# Side chains at the interface of a minibinder and an acyltransferase

The surface this binder covers, on an acyltransferase from Micrococcus, lies near the target's N-terminus. It consists of helical stretches rich in leucine and other hydrophobic residues, a connecting loop, and several arginines.

Target sequence: MSMWLPNLLSAITPYTRGFALRQRVYSAAGARVDRTAKINGTAVLSNKWVEVGAQTWIGAGCQLIGGPGAMVRIEDRCDLGPGVMLVVGNHHLGDTARRACQSYSAGITVGPRTWVGHRATFRADSSVDRGEMVAVGPVARGAFPDLVMIGGVPAHVLKQLDA

Starting minibinder, 91 residues: DDFLNRPPKGPFEAFMMKAAGYGPEGKQIAFDLLKLTAIAYGYSPETADKHIEKVMNDPLLFRQYARLISDMAENNIDDEEKIKAFHKKLN

Computed backbone of the complex, before any changes:
């Protein structure tokens, strides 16, 4: 079952209501969405290679773009602000004949209790560990440790956070 | 005065009414959204097909199901009992 229908249903129901209905239809279409996850209207899941943990908030306009062998995994008690983008697809750098050469995909993990500011972008093979805060607007690549605030383009550690 | 002449109460119900009146492509989208809902509430694809075919052929059943889904979304309610009761009327 494609995600086109759940995404349509998401777009034609109230943004900050209907969470149970959205959870059920995305799960029926093959995504791994916990019963307590709150997916706001207008969020888009590209395919079934998406996991949303318990008590996690997916803001309006978020784009979760998983792929075979490359999960988008958002663990428990996360808060994703509006317009956050997680994209597992990428290309190796080619020569002047074509810069977007060989395709590859690598998973993205957002660890539990992480707050992601709006319009943050996570690229292939990104991960953030538990309890992080991701500032508004960064482009994250690579792995980041527990309990840090990250930001910037490219994203880097801005400071340590208290436990 | 009667339910079929009342305006839709939310965006889901409004969309469903427009889709059902748009012709074969619109009716297929409406069918698919109701079938997805039935599957999401535990019905096999085969049972969902049979039930939603009846719903699409009865304007009252169609409006009732569209309104039921709309009410659950608008009020943030997961009313599995009402979905099951509705399907029980379909066999």

All structures and outcomes here come from computing and comparing models, not from measurement. Each mutant is made from the best binder so far, called the parent sequence, and judged against it. Every change is in the binder.

## Helix 2 and the contacts around the target's loop

What does T37I do in binder helix 2?

Prediction: The modelled interface improves, and T37I joins the parent sequence. The threonine only grazes target L9, and the isoleucine only grazes target V25, while binder F12 loses contact with target T13. These contacts explain little, though replacing a hydroxyl with hydrocarbon plausibly suits such nonpolar neighbours.

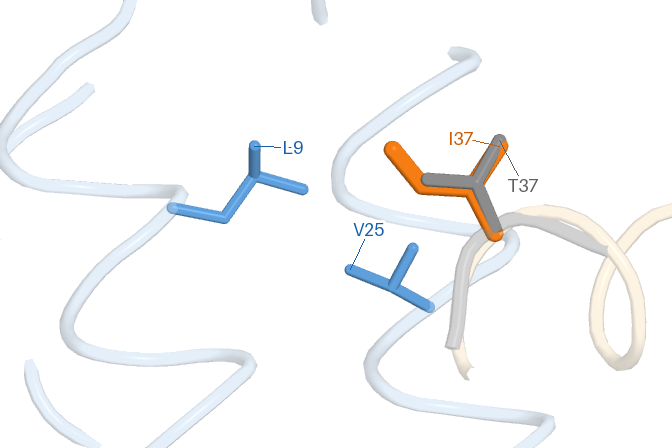
T37I with target L9 and V25, showing the old side chain in gray, the new one in orange and target residues in blue. Each close-up shows one of several predicted models, with close polar atoms joined by dashes; the text follows the consensus of the predictions, so the two can differ.

What happens when E74D shortens an acid in binder helix 4?

Prediction: The modelled interface deteriorates, so E74 stays. Glutamate rests against target P14 and forms both a salt bridge and a backbone hydrogen bond with target R17. Aspartate keeps only the hydrogen bond, although binder P11 now touches target P14. The charge is the same, which suggests that reach matters here.

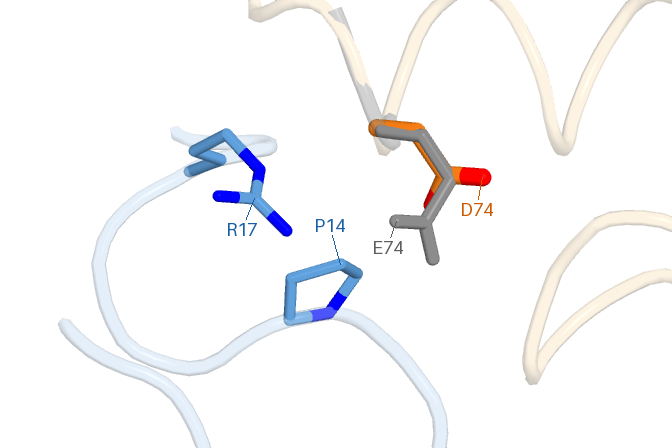
E74D beside target P14 and R17.

How does the binder respond to A73I in helix 4 together with D78L in the following loop?

Prediction: Its modelled interface deteriorates sharply, and neither change is kept. Isoleucine adds contacts with target P14 and L21. Leucine still lies against target A20 and R24 but cannot make the aspartate's salt bridges to target R24 and R35. Binder P11 and F12 also lose hold of target I12. Lost charge pairing, added bulk or both could be responsible.

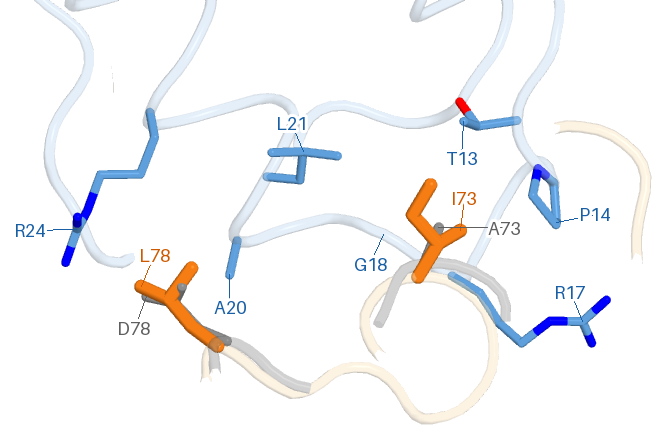
A73I and D78L among target T13, P14, R17, G18, A20, L21 and R24.

What follows from N76D in that same binder loop?

Prediction: The modelled interface is about the same, and N76 remains. Both residues touch target R17 and hydrogen-bond to the backbone of target G18 and F19. Their similar shapes probably let either offer an oxygen to the backbone, and the added charge brings no evident benefit.

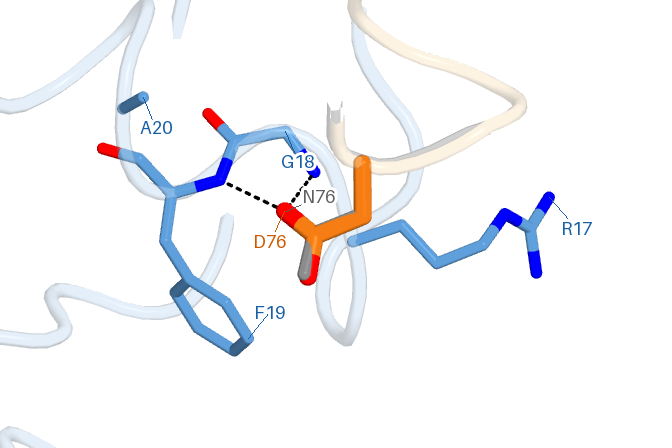
N76D with target R17, G18, F19 and A20.

## The hydrophobic patch and its arginine border

What comes of combining L33M in helix 2 with D78F?

Prediction: There is a large deterioration in the modelled interface, and the mutant is set aside. Methionine keeps the leucine's contacts with target L5 and L8 and also reaches target L9. Phenylalanine stays against target A20 and R24 but gives up the salt bridges, and binder Y41 loses target R24. As with D78L, removing the acid is a plausible cost, but neither mutant isolates it.

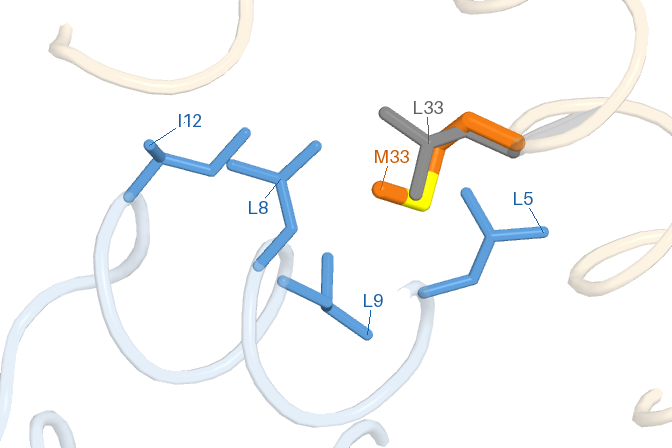
L33M facing target L5, L8, L9 and I12.

What is the effect of L33W alone?

Prediction: The modelled interface deteriorates greatly, so leucine is retained. Binder L33 nestles against target L5 and L8, whereas the tryptophan mutant cannot be placed reliably on the target. There are no new contacts to interpret, but the large, rigid indole may not fit where the leucine does.

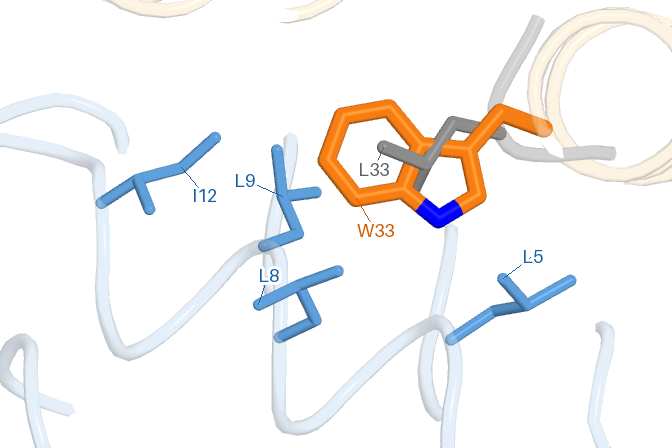
L33W with target L5, L8, L9 and I12.

And A73E, which puts an acid in helix 4?

Prediction: With this change the modelled interface deteriorates, and alanine stays. Glutamate preserves the contact with target T13 and the backbone hydrogen bond to target G18, and adds packing against target G18 and L21. However, binder P11 and F12 lose target I12, including the backbone hydrogen bond from F12. The mutant containing A73I shows the same losses, suggesting that a larger residue here disturbs the seating of binder helix 1.

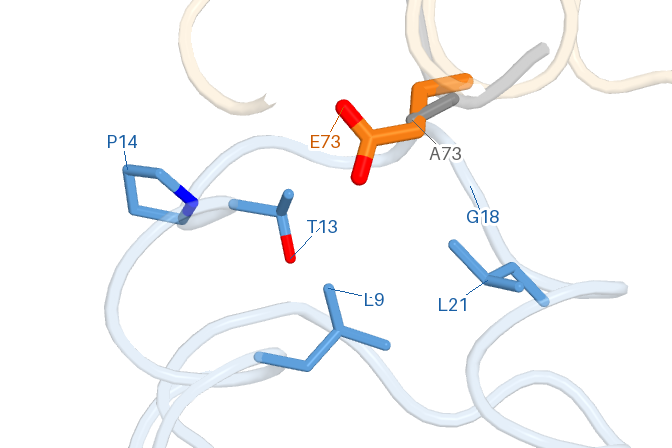
A73E amid target L9, T13, P14, G18 and L21.

How do the neighbouring helix 2 changes A40L and Y41I fare?

Prediction: The modelled interface deteriorates severely, and both are dropped. In the parent sequence, A40 sits against target R24 and V25, and Y41 lies against target R24. The mutant has no dependable placement. Leucine may crowd the alanine's site, or isoleucine may be a poor substitute for the aromatic ring, and this pair cannot distinguish the two.

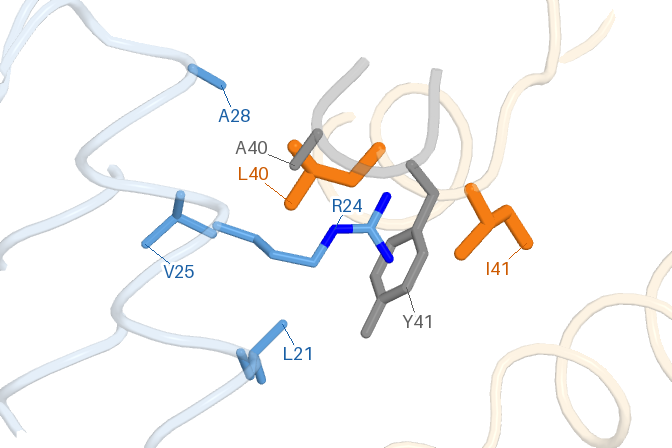
A40L and Y41I near target L21, R24, V25 and A28.

What about A40D in helix 2 with D78E in the loop?

Prediction: A large deterioration of the modelled interface leaves the parent sequence as it is. Binder A40 ordinarily touches target R24 and V25, while D78 pairs with target R24 and R35. The mutant's position is too uncertain to assign contacts. Although acids complement arginines, aspartate may be costly to bury beside a valine, and glutamate may alter the salt-bridge geometry.

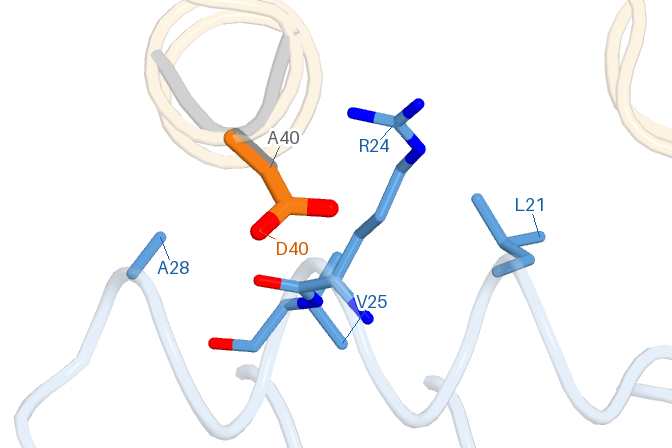
A40D, laid onto the pose of the parent sequence, with target L21, R24, V25 and A28.

What results when L33W is paired with A73M?

Prediction: The modelled interface deteriorates greatly, and the pair is discarded. Binder L33 normally meets target L5 and L8, and binder A73 meets target T13 and G18, but no trustworthy arrangement emerges for the mutant. L33W alone already causes a large decline, so little can be concluded about the methionine.

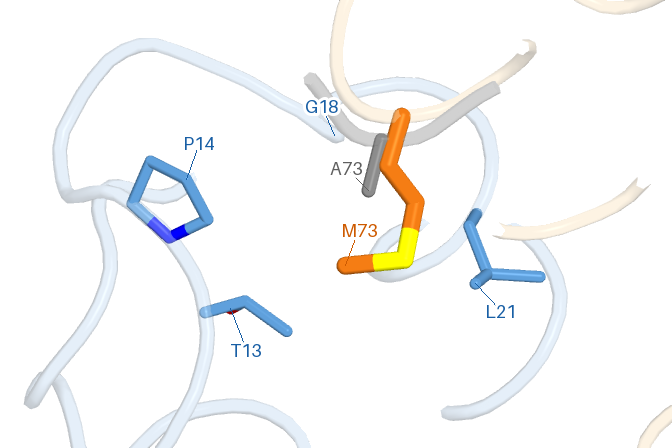
A73M with target T13, P14, G18 and L21.

What if Y41D adds an acid to helix 2 while E74L removes one from helix 4?

Prediction: The modelled interface deteriorates steeply, so neither change carries forward. Aspartate replaces the tyrosine's packing against target R24 with a salt bridge, but binder E80 loses its own bridge to that arginine. Leucine keeps the backbone hydrogen bond to target R17 while forfeiting the salt bridge and the contact with target P14, just as E74D does. Binder L33 also loses target L5 and L8. A new charge pair can thus accompany wider losses.

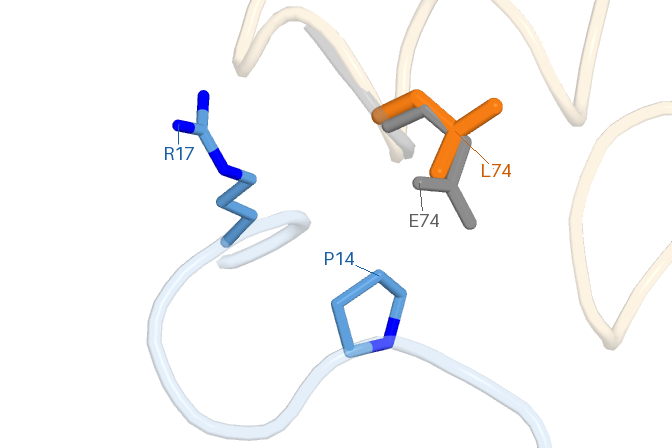
E74L next to target P14 and R17.

## The target's first helix and its binder partners

What does lengthening a helix 2 acid with D32E do?

Prediction: It leaves the modelled interface essentially unchanged, and D32 is retained. Either side chain leans on target L5, and neither forms a salt bridge with the target, so the extra methylene seems to have little to offer.

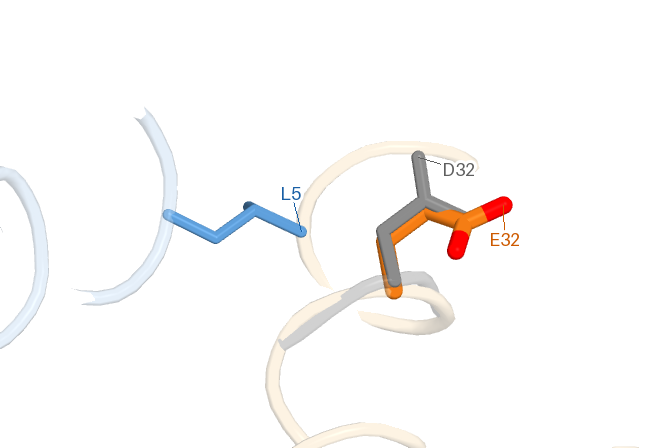
D32E alongside target L5.

How does F12V in binder helix 1 turn out?

Prediction: The modelled interface deteriorates, and phenylalanine stays. Binder F12 covers target L9 and I12 and shares a backbone hydrogen bond with the latter. Valine retains only the packing against target I12. Binder P11 also loses target I12, and binder L33 loses target L8. The large ring probably helps seat its neighbours as well as covering hydrophobic surface itself.

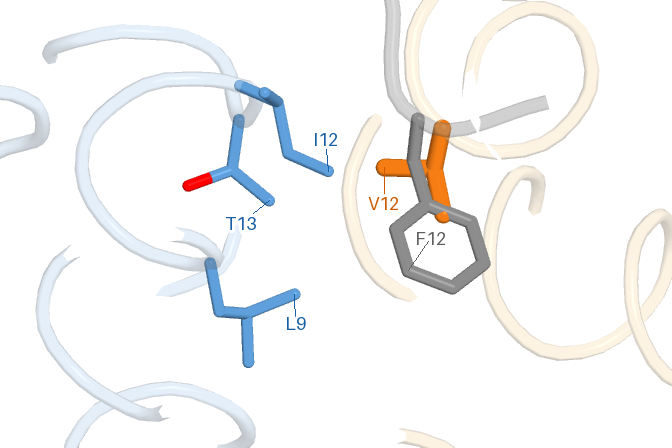
F12V with target L9, I12 and T13.

What happens with P11K in helix 1 and I77T in the loop after helix 4?

Prediction: The modelled interface improves, and both changes join T37I in the parent sequence. Proline touches target I12 and T13, whereas lysine touches only I12. The isoleucine has no consistent target contact, and threonine just brushes target A20. The contacts do not explain the gain, and neither change can be credited alone.

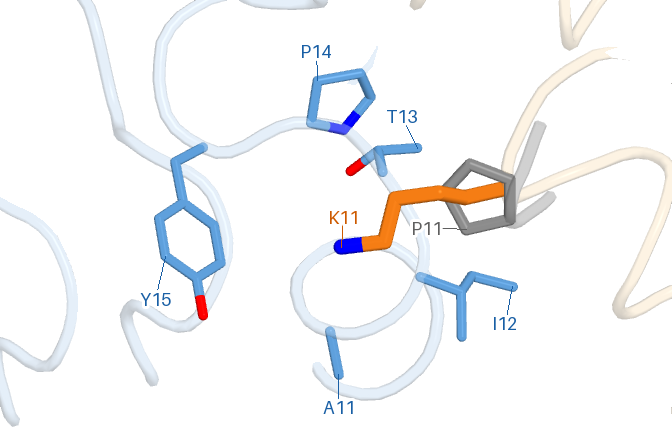
P11K near target A11, I12, T13, P14 and Y15.

## The target's loop and second helix

How does N76D behave in this parent sequence?

Prediction: The modelled interface again holds about steady, and asparagine is kept. Contact with target R17 and the hydrogen bonds to the backbone of target G18 and F19 all persist. Agreement across both backgrounds suggests that shape and hydrogen bonding matter more here than charge.

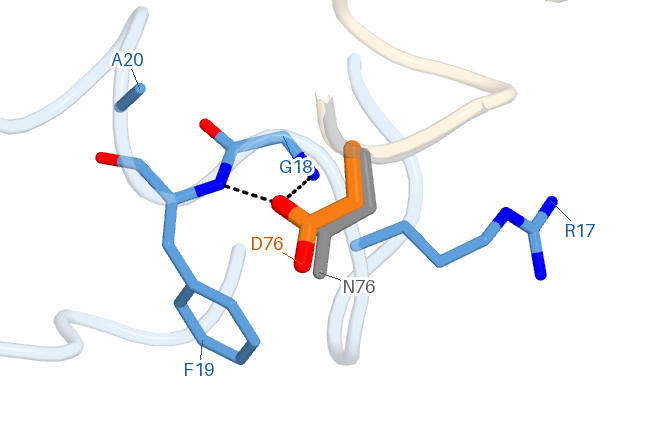
N76D beside target R17, G18, F19 and A20.

What do D32G in helix 2 and E80R in helix 5 do together?

Prediction: They make little difference to the modelled interface and are not adopted. Glycine leaves only a trace of the aspartate's contact with target L5. Arginine replaces the glutamate's salt bridge to target R24 with packing, bringing like charges close. Both original contacts may be dispensable, perhaps because binder D78 also pairs with target R24, although the changes could offset each other.

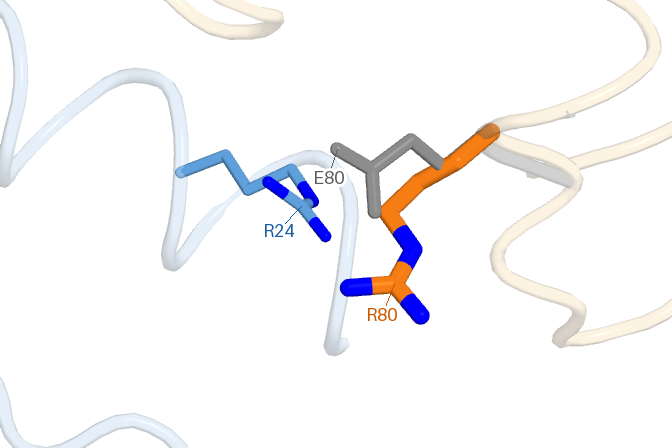
E80R with target R24.

What is the effect of an aromatic ring in helix 2, through I37F?

Prediction: The modelled interface deteriorates sharply, so isoleucine remains. In this parent sequence I37 rests against target L21, as does the phenylalanine that replaces it. Binder L33 gains target L9, while binder D78 loses its packing against target R24. These modest shifts do not fully explain so large a decline, but the ring may be too bulky for the site.

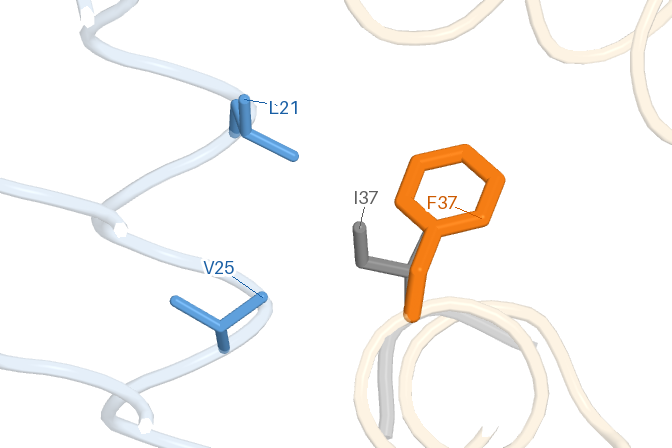
I37F with target L21 and V25.

## The interface as a whole

The best design carries P11K, T37I and I77T. Its modelled interface improves greatly on that of the starting design and is predicted with confidence.

Final sequence: DDFLNRPPKGKFEAFMMKAAGYGPEGKQIAFDLLKLIAIAYGYSPETADKHIEKVMNDPLLFRQYARLISDMAENNTDDEEKIKAFHKKLN

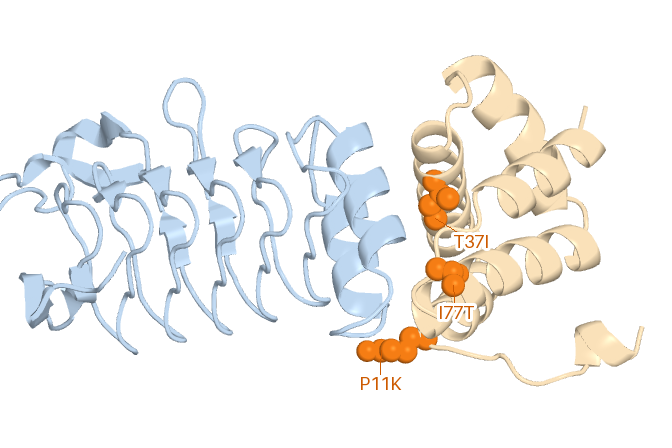
The final complex, with the target in pale blue, the binder in pale orange and side chains that differ from the start as orange spheres.

The predictions favor a hydrophobic binder face with carefully sized side chains. Binder F12 covers target L9 and I12, binder L33 meets target L5 and L8, and binder I37 lies against target L21. Phenylalanine is preferred to valine at position 12, leucine to tryptophan at 33, and isoleucine to both threonine and phenylalanine at 37. Binder F15, I29, L36 and I69 complete this face, though no mutant tests them.

Around that face, the models favor a glutamate at binder position 74, long enough to pair with target R17, and either asparagine or aspartate at 76 to meet the target backbone. They also support keeping binder D78 against target R24 and R35, a small A40 and an aromatic Y41, and taking K11 with T77, though all of that evidence comes from paired changes. Binder positions 32 and 80 appear more tolerant.

The changes to avoid, by these predictions, are enlarging binder A73, putting bulky rings at 33 or 37, and shortening F12 or E74. A side chain that gains contacts locally can still cost the binder contacts elsewhere on the target.